# Substitutions in a minibinder against molybdate-binding periplasmic protein

The target was molybdate-binding periplasmic protein.

Target sequence: MKKLLALFLVTLSPIAWAASLNIYAASSMTNAVDELANEFTKKTGVQVVRVYGGSSSMARHIYQGAPADVFISANVKWVDYLVENGVVDKNNVSNIARNQLVLIKNNKVEDKPFKLNAKESWTQWLDDNRLAIGAVSSVPAGIYAKQSLESLGVWSSVKTHLAPVNNVRQVLALVERNEAPLGIVYRTDALASQDVDIIEAFPESTHDPIIYPLVKLTQREEVNMFAEFVHSQSGQSVLAKFGFLPSNGS

Starting binder sequence: NSFELTEEDLEEIMKTIELFMKIIEKIVSQLSEDSELLKYFKWLYRQMAQFIKQIENGELSDEEIIDDFDLLVQMFKAFLKQYLAQKAQQ

This is the structural model for those sequences.
């Protein structure tokens, strides 16, 4: 009778549901954050609710009182917005990952030497064809790409041979279909494809940093546990699996 | 920008949000005053009402409408899943 009453009282407690951890994350990190959340639940029993979207929209909702415990942004801009408006202390912000800008080709095309700072590499590979790229005025990956190409001194050789598109998925598709001989995407995009190869990574010194901050929005113990898990070797291994690079490398 | 929402798209979006708001009204009536889910659904209801108002007033670009609609749908599904899990203990 005492064992049945104790079991009955435990089963009536909704503590697990009330303790769900609410994570808002950049949609570009969906697969990685899903696995991080699943591994975290497996290790801790903490249930994780995940919402994915654009960093600007999520930051606005968080500012407006969204029930978010953790925010993982695709850039520092929207984290700075929350800090500057007093939503969060900067001491609750940490960088969990970096990405890389990479040059890709179709995986059926023969590997040949390519030097990112050599105009001849670009003209020989492009020939009369075009470089698949995000629109350099509006698509973040395209903006990074133009910065890198300018810094490398090759923008003049490339700028008349662009195939601008609206997002990195369309860049990837053009290269996968062999409709463009070269494309510029994130390392994470390239590694998710079975049909492209990375030719070279753009030096990080040639563009603005591509970093992913994590923000602890509440003081719940589960928030600290999740942040610590993401920074742990296990969490970083999940991020590396999807092609992200560690943020520690100063 | 090649993407544009038609008037039919906007009507469908608003009808979907209004349906979710009606479902939330029923859920809120069934939740205890101290429930965290009650706080979540009340907040979400206010965001949905604001979203419809912003669309009607022309305050959002097509991209903003798509982003906010997707987020509101995700939040609704997430909170609904938590609610149904609590009820499943019958």
């Amino acid at each position: 009778m005492k064992k049945l009453l104790a079991l009955f009282l435990v089963t009536l407690s909704p503590i697990a549901w009330a303790a769900s951890l609410n994570i808002y994350a950049a949609s570009s990190m969906t697969n990685a954050v899903d696995e991080l959340a699943n591994e975290f639940t497996k290790k801790t029993g903490v249930q994780v609710v995940r919402v994915y979207g654009g960093s600007s929209s999520m930051a606005r909702h968080i500012y407006q009182g969204a029930p978010a415990d953790v925010f993982i942004s695709a850039n520092v801009k929207w984290v700075d917005y929350l800090v500057e408006n007093g939503v969060v202390d900067k001491n609750n912000v940490s960088n969990i990952a970096r990405n890389q800008l990479v040059l890709i080709k179709n995986n059926k095309v023969e590997d040949k030497p390519f030097k990112l700072n050599a105009k001849e590499s670009w003209t020989q590979w492009l020939d009369d064809n075009r470089l698949a790229i995000g629109a350099v005025s509006s698509v973040p990956a395209g903006i990074y790409a133009k910065q890198s190409l300018e810094s490398l001194g090759v923008w003049s050789s490339v700028k008349t041979h662009l195939a601008p598109v609206n997002n990195v998925r369309q860049v990837l598709a053009l290269v996968e279909r062999n409709e463009a001989p070269l494309g510029i995407v994130y390392r994470t995009d390239a590694l998710a494809s079975q049909d492209v190869d990375i030719i070279e990574a753009f030096p990080e010194s040639t563009h603005d940093p591509i970093i992913y901050p994590l923000v602890k929005l509440t003081q719940r113990e589960e928030v600290n546990m999740f942040a610590e898990f993401v920074h742990s070797q296990s969490g970083q291994s999940v991020l590396a699996k999807f092609g992200f690079l560690p943020s520690n490398g100063s | 920008n090649s993407f544009e929402l038609t008037e039919e798209d906007l009507e469908e979006i608003m009808k979907t949000i209004e349906l979710f708001m009606k479902i939330i009204e029923k859920i809120v009536s069934q939740l205890s005053e101290d429930s965290e889910l009650l706080k979540y659904f009340k907040w979400l209801y206010r965001q949905m009402a604001q979203f419809i108002k912003q669309i009607e007033n022309g305050e959002l670009s097509d991209e903003e409408i798509i982003d906010d609609f997707d987020l509101l749908v995700q939040m609704f599904k997430a909170f609904l899943k938590q609610y149904l899990a609590q009820k499943a203990q019958q």

All structures, and all verdicts on whether binding rose, fell or held steady, came from computation rather than measurement.

## Step 1: L71E

Binder L71, on helix 3, rested against target S57, M58 and H61. Changing it to glutamate sharply reduced predicted binding. No reliable pose emerged, probably because a charge was costly to bury where leucine had fitted.

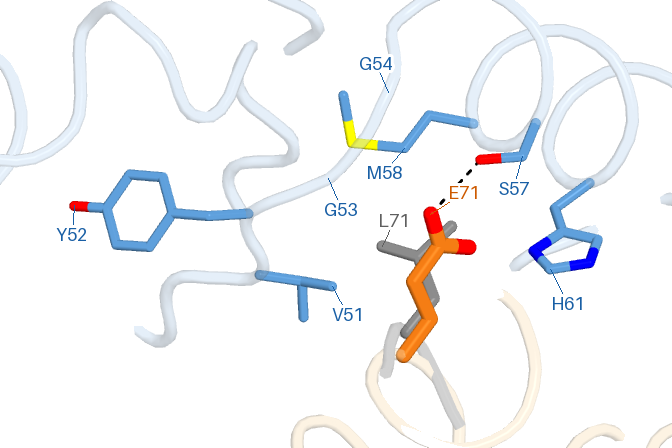
L71E near target V51, Y52, S57, M58 and H61, with the old side chain gray, the new one orange and target residues blue. Only one of the repeated predictions is pictured each time, with dashes for its possible hydrogen bonds; only those that persist from model to model count as bonds in the text.

## Step 2: L71M, Q74M and M75I

L71 changed again, along with two helix 3 neighbors. Q74 had touched target V51 and Y52 and hydrogen-bonded to the latter's backbone, while M75 had met target Y24 and H61. Predicted binding fell far below that of the starting design. The binder could not be placed with confidence, leaving the cause unresolved.

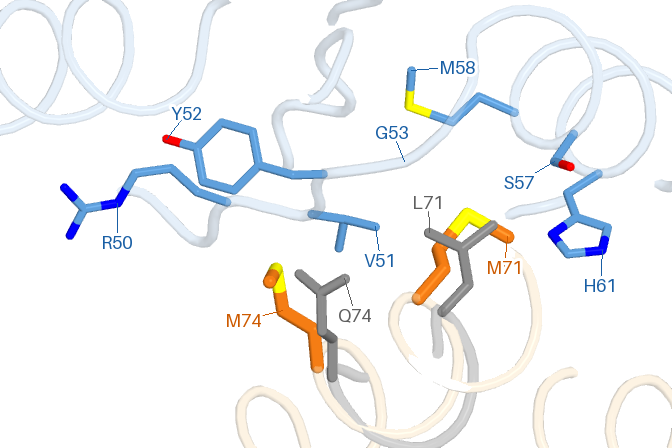
L71M and Q74M near target V51, Y52, S57, M58 and H61.

## Step 3: Q47M

On helix 2, binder Q47 only grazed target Q64. Methionine improved predicted binding, and this design became the current lead. M47 settled against Q64, and binder Q50 gained a hydrogen bond to the same residue. The flexible, nonpolar side chain may have helped hold Q64 in place for that bond.

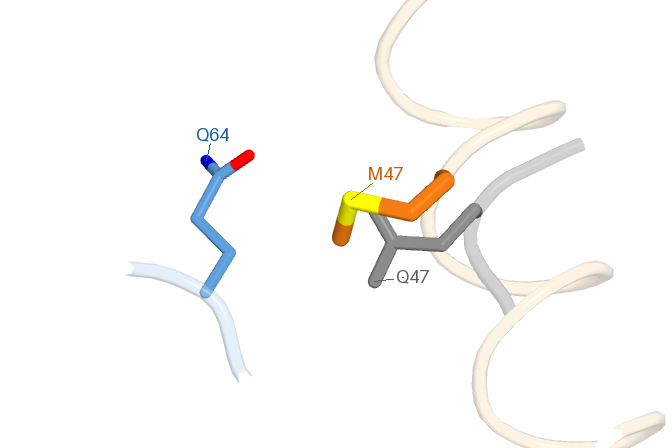
Q47M beside target Q64.

## Step 4: D68Y, L72F and Q82W

Three helix 3 positions became aromatic. D68 had formed a hydrogen bond with target S57 and a salt bridge with target R60. L72 had brushed target H61, and Q82 target W17 and V49. Predicted binding was greatly reduced.

All three rings found target contacts: Y68 with S57 and H61, F72 with H61, and W82 with W17. Binder D67 also gained hydrogen bonds. These gains apparently could not offset losing D68's polar interactions and binder F79's contact with target P67, though no single substitution could be blamed.

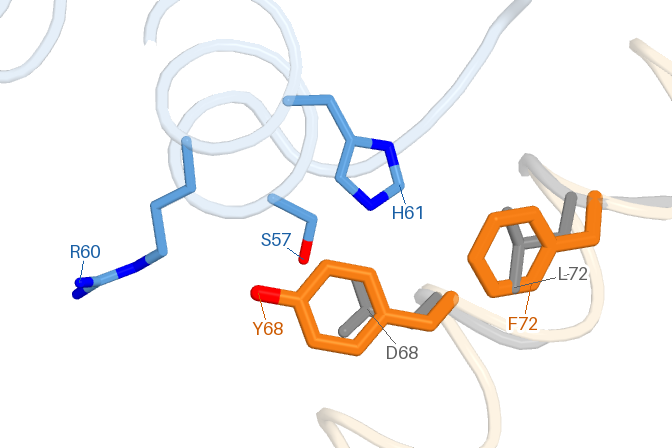
D68Y and L72F near target S57, R60 and H61.

## Step 5: K42Q

Binder K42, on helix 2, had no lasting contact with the target. Glutamine left predicted binding essentially unchanged and was not kept. It found no partner either, as expected outside the interface.

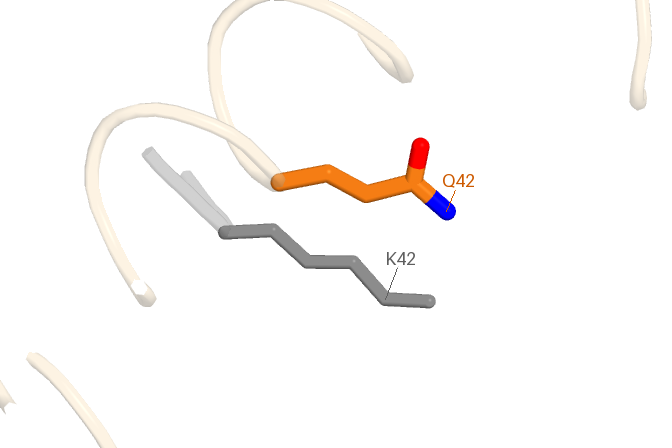
K42Q, with no target residue near enough to draw.

## Step 6: Y40H, E64M and Q89A

Binder Y40, on helix 2, lay against target P67, while E64 and Q89 on helix 3 had no regular target partners. Together the substitutions improved predicted binding, and all three joined the current lead.

H40 kept the P67 contact, M64 lightly touched target R60, and A89 stayed clear. Binder M47 and D68 now reached target H61, although Q74 loosened from target V51. Closer packing around H61 may have helped, but the credit belonged to the group.

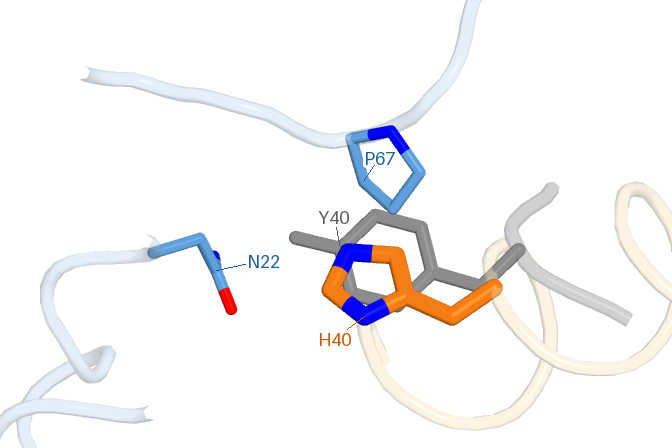
Y40H near target N22 and P67.

## Step 7: S2D, H40K and D70K

Binder S2, in a loop, hydrogen-bonded to target N166. H40 leaned on target P67, and D70 on helix 3 skimmed target Y52 and G53. Replacing all three reduced predicted binding.

K40 still met P67, but D2 and K70 made no stable contacts. Binder M47 and D68 left target H61, while Q74 regained target V51. The missing hydrogen bond and H61 packing were both plausible contributors.

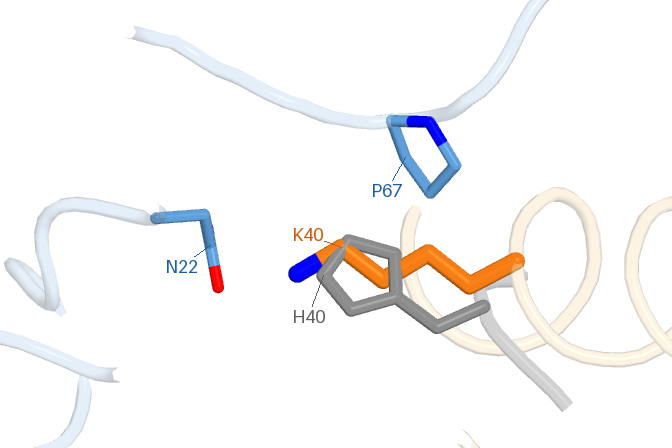
H40K near target N22 and P67.

## Step 8: D67K

This step reversed the charge of binder D67, on helix 3 at the fringe of target S56 and S57. Predicted binding dropped steeply. K67 still grazed S57, but binder M47 and D68 lost target H61, and Q50 lost its bond to target Q64. A positive charge may have been unwelcome near the target helix carrying R60.

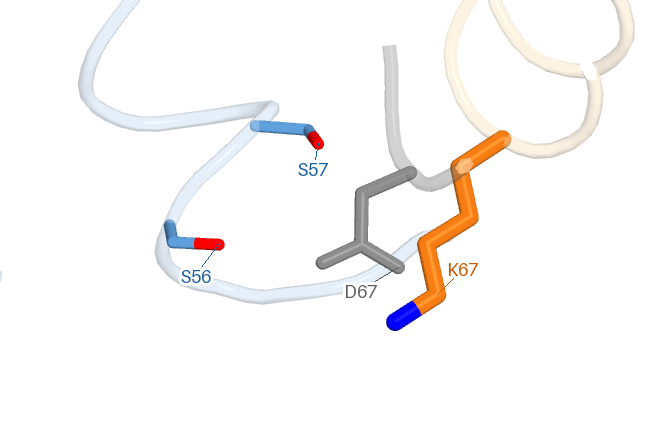
D67K beside target S56 and S57.

## Step 9: Q50H

Histidine replaced binder Q50, the helix 2 residue hydrogen-bonded to target Q64. The result was a large reduction in predicted binding. H50 made no persistent contact, and binder D68 slipped from target H61. The shorter, stiffer side chain probably could not reproduce glutamine's bonding geometry.

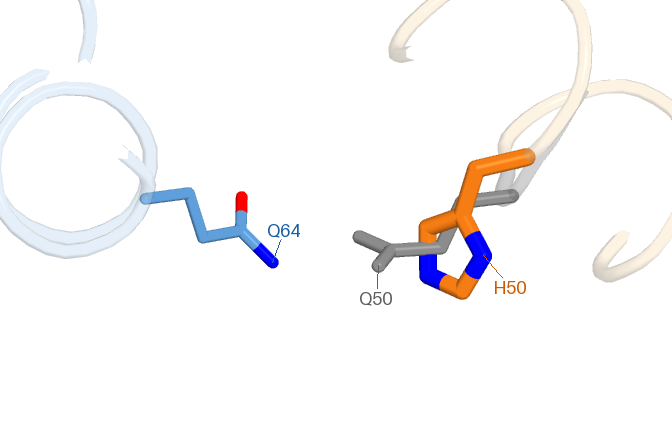
Q50H beside target Q64.

## Step 10: D68T

Binder D68, which bonded to target S57 and R60 and sat against H61, was now changed alone. Threonine strongly reduced predicted binding. The pose shifted, T68 merely brushed H61, and binder M47 lost that residue, although Q74 regained target V51. Short and neutral, threonine could not form the salt bridge, which suggested that aspartate had anchored the helix.

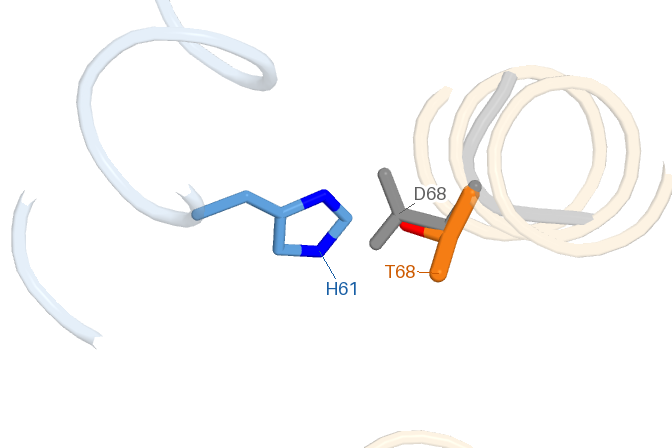
D68T near target H61, with the old binder overlaid on the new pose.

## Step 11: L71E

Glutamate was tried at binder position 71 again, now in the current lead, where leucine still contacted target S57, M58 and H61. Predicted binding was severely reduced. As before, there was no dependable pose, consistent with a site that tolerated buried charge poorly.

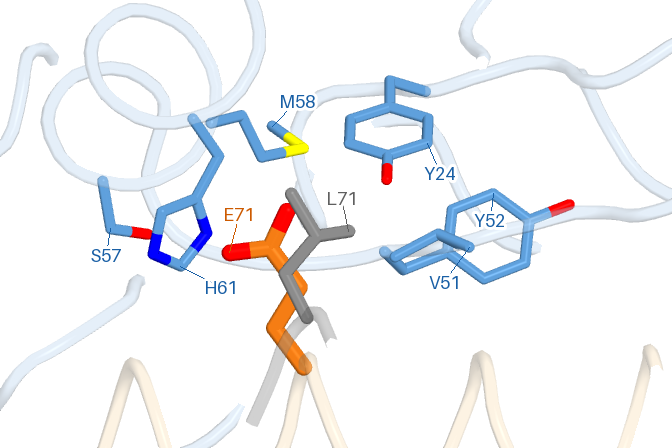
L71E near target Y24, V51, Y52, S57, M58 and H61.

## Step 12: Q74F, M75I and A78V

On helix 3 of the current lead, Q74 only skimmed target V51 and Y52, M75 met target Y24, and A78 lightly touched target V49, R50 and V51. Predicted binding improved, and all three substitutions were carried forward.

F74 packed against V51 and Y52, I75 reached both Y24 and V51, and V78 remained peripheral. Aromatic and branched side chains seemed to suit this largely hydrophobic strand surface, though their separate contributions were unknown.

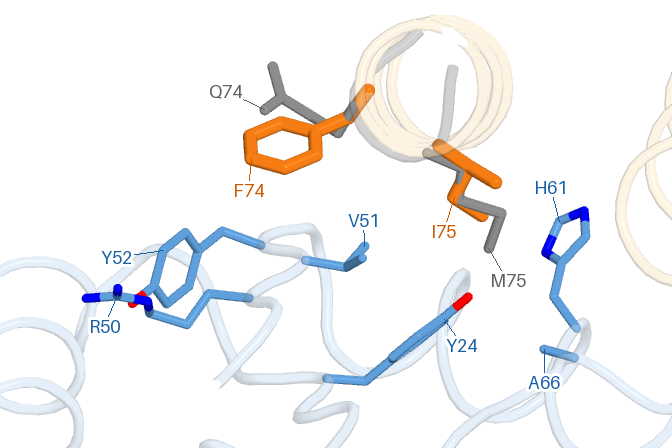
M75I and Q74F near target Y24, R50, V51 and Y52.

## Step 13: L72M

Binder L72 had only glancing contact with target H61. With methionine there, predicted binding was reduced. M72 touched H61 just as lightly, so the contacts did not explain the loss.

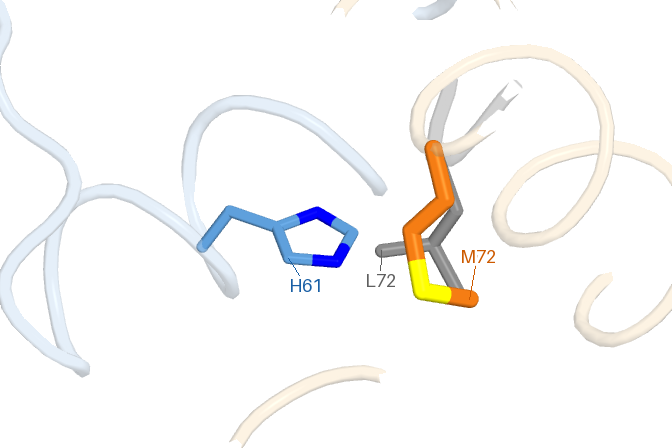
L72M beside target H61.

## Step 14: W43Y

Binder W43, on helix 2, spanned target H61, G65, A66 and P67 and hydrogen-bonded to the backbone of target Q64. Tyrosine cut predicted binding heavily.

Y43 kept G65, A66 and P67 and hydrogen-bonded to H61, which binder L72 now also leaned on. However, the backbone bond disappeared, as did binder Q50's bond to Q64 and D68's contact with H61. Tryptophan's larger ring and its NH probably organized this patch.

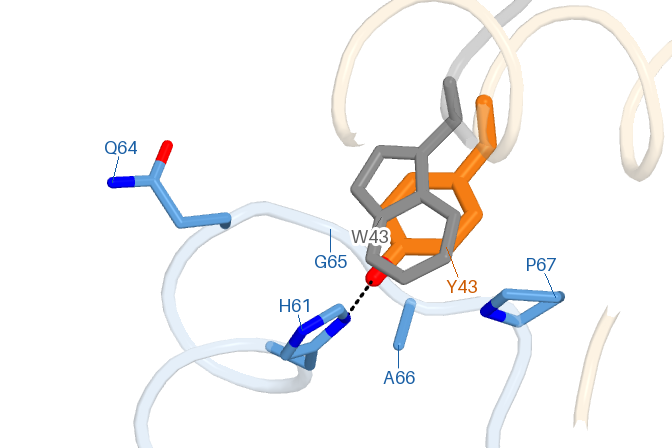
W43Y among target H61, Q64, G65, A66 and P67.

## Step 15: L71F, F74L and F79N

Along helix 3, L71 contacted target S57, M58 and H61, F74 covered target V51 and Y52, and F79 met target P67. The combined substitutions reduced predicted binding.

F71 traded S57 for target Y24, L74 kept only V51, and N79 lost P67. Binder W43 gained a bond to the backbone of target G65, but thinner hydrophobic coverage may have outweighed it.

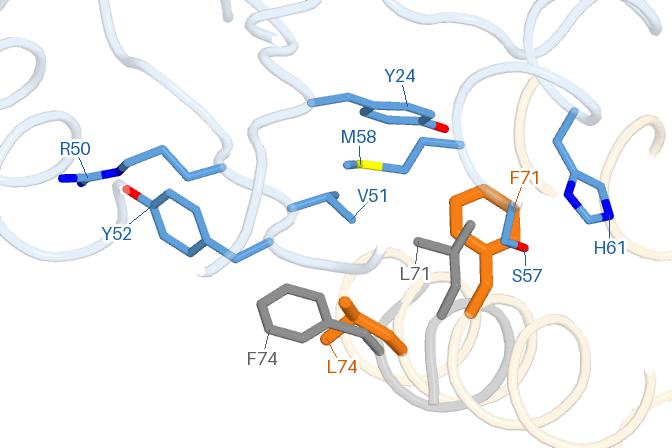
L71F and F74L near target Y24, V51, Y52, S57, M58 and H61.

## Step 16: D68M, L72M and F79L

Binder D68 engaged target S57, R60 and H61, L72 grazed H61, and F79 rested on target P67. After these substitutions, predicted binding was much weaker than for the current lead. No trustworthy pose was available to inspect, but removing the aspartate was a likely contributor, given step 10.

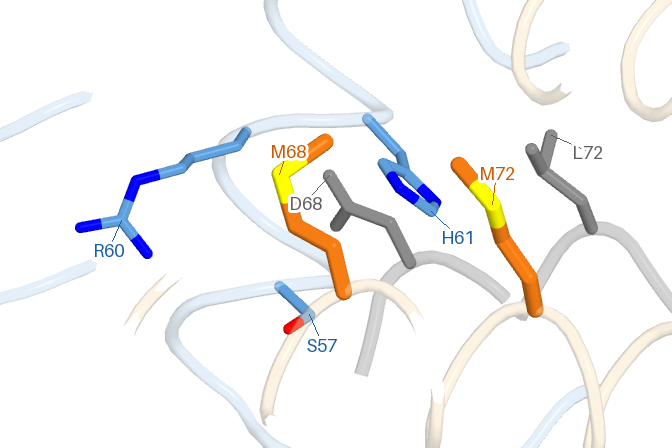
D68M and L72M near target S57, R60 and H61.

## The resulting design

The best design came from step 12 and carried Y40H, Q47M, E64M, Q74F, M75I, A78V and Q89A. Its predicted binding was greatly improved over the start, and its interface was modelled with confidence.

Final binder sequence: NSFELTEEDLEEIMKTIELFMKIIEKIVSQLSEDSELLKHFKWLYRMMAQFIKQIENGELSDEMIIDDFDLLVFIFKVFLKQYLAQKAAQ

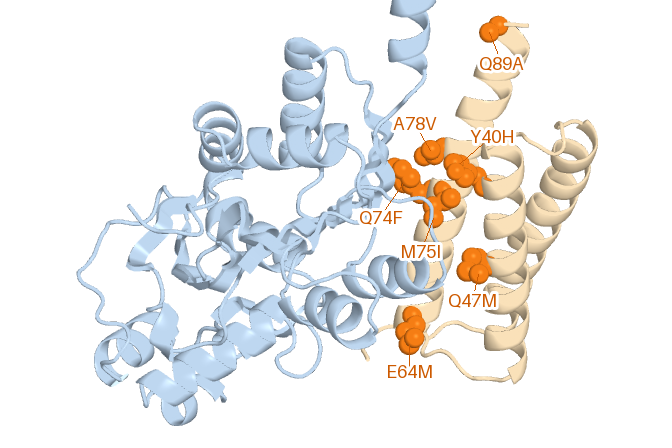
The final complex, with the target pale blue, the binder pale orange and side chains that differ from the start as orange spheres.

## What this target wants from a binder

On binder helix 2, the predictions favored tryptophan at 43 across target H61 and the G65–P67 loop, with methionine at 47 and a hydrogen-bonding glutamine at 50 sharing target Q64.

On helix 3, they favored aspartate at 68 for target S57 and R60, and a nonpolar leucine at 71 against target M58 and H61. Hydrophobic F74 and I75 covered target Y24, V51 and Y52, while the rings of binder H40 and F79 met target P67, although these four positions were only varied in groups.

The changes to avoid in the binder, according to the predictions, were glutamate at 71, lysine at 67, tyrosine at 43, histidine at 50, methionine at 72 and loss of the aspartate at 68. Added hydrophobic packing accompanied better predicted binding only when the polar anchors stayed in place.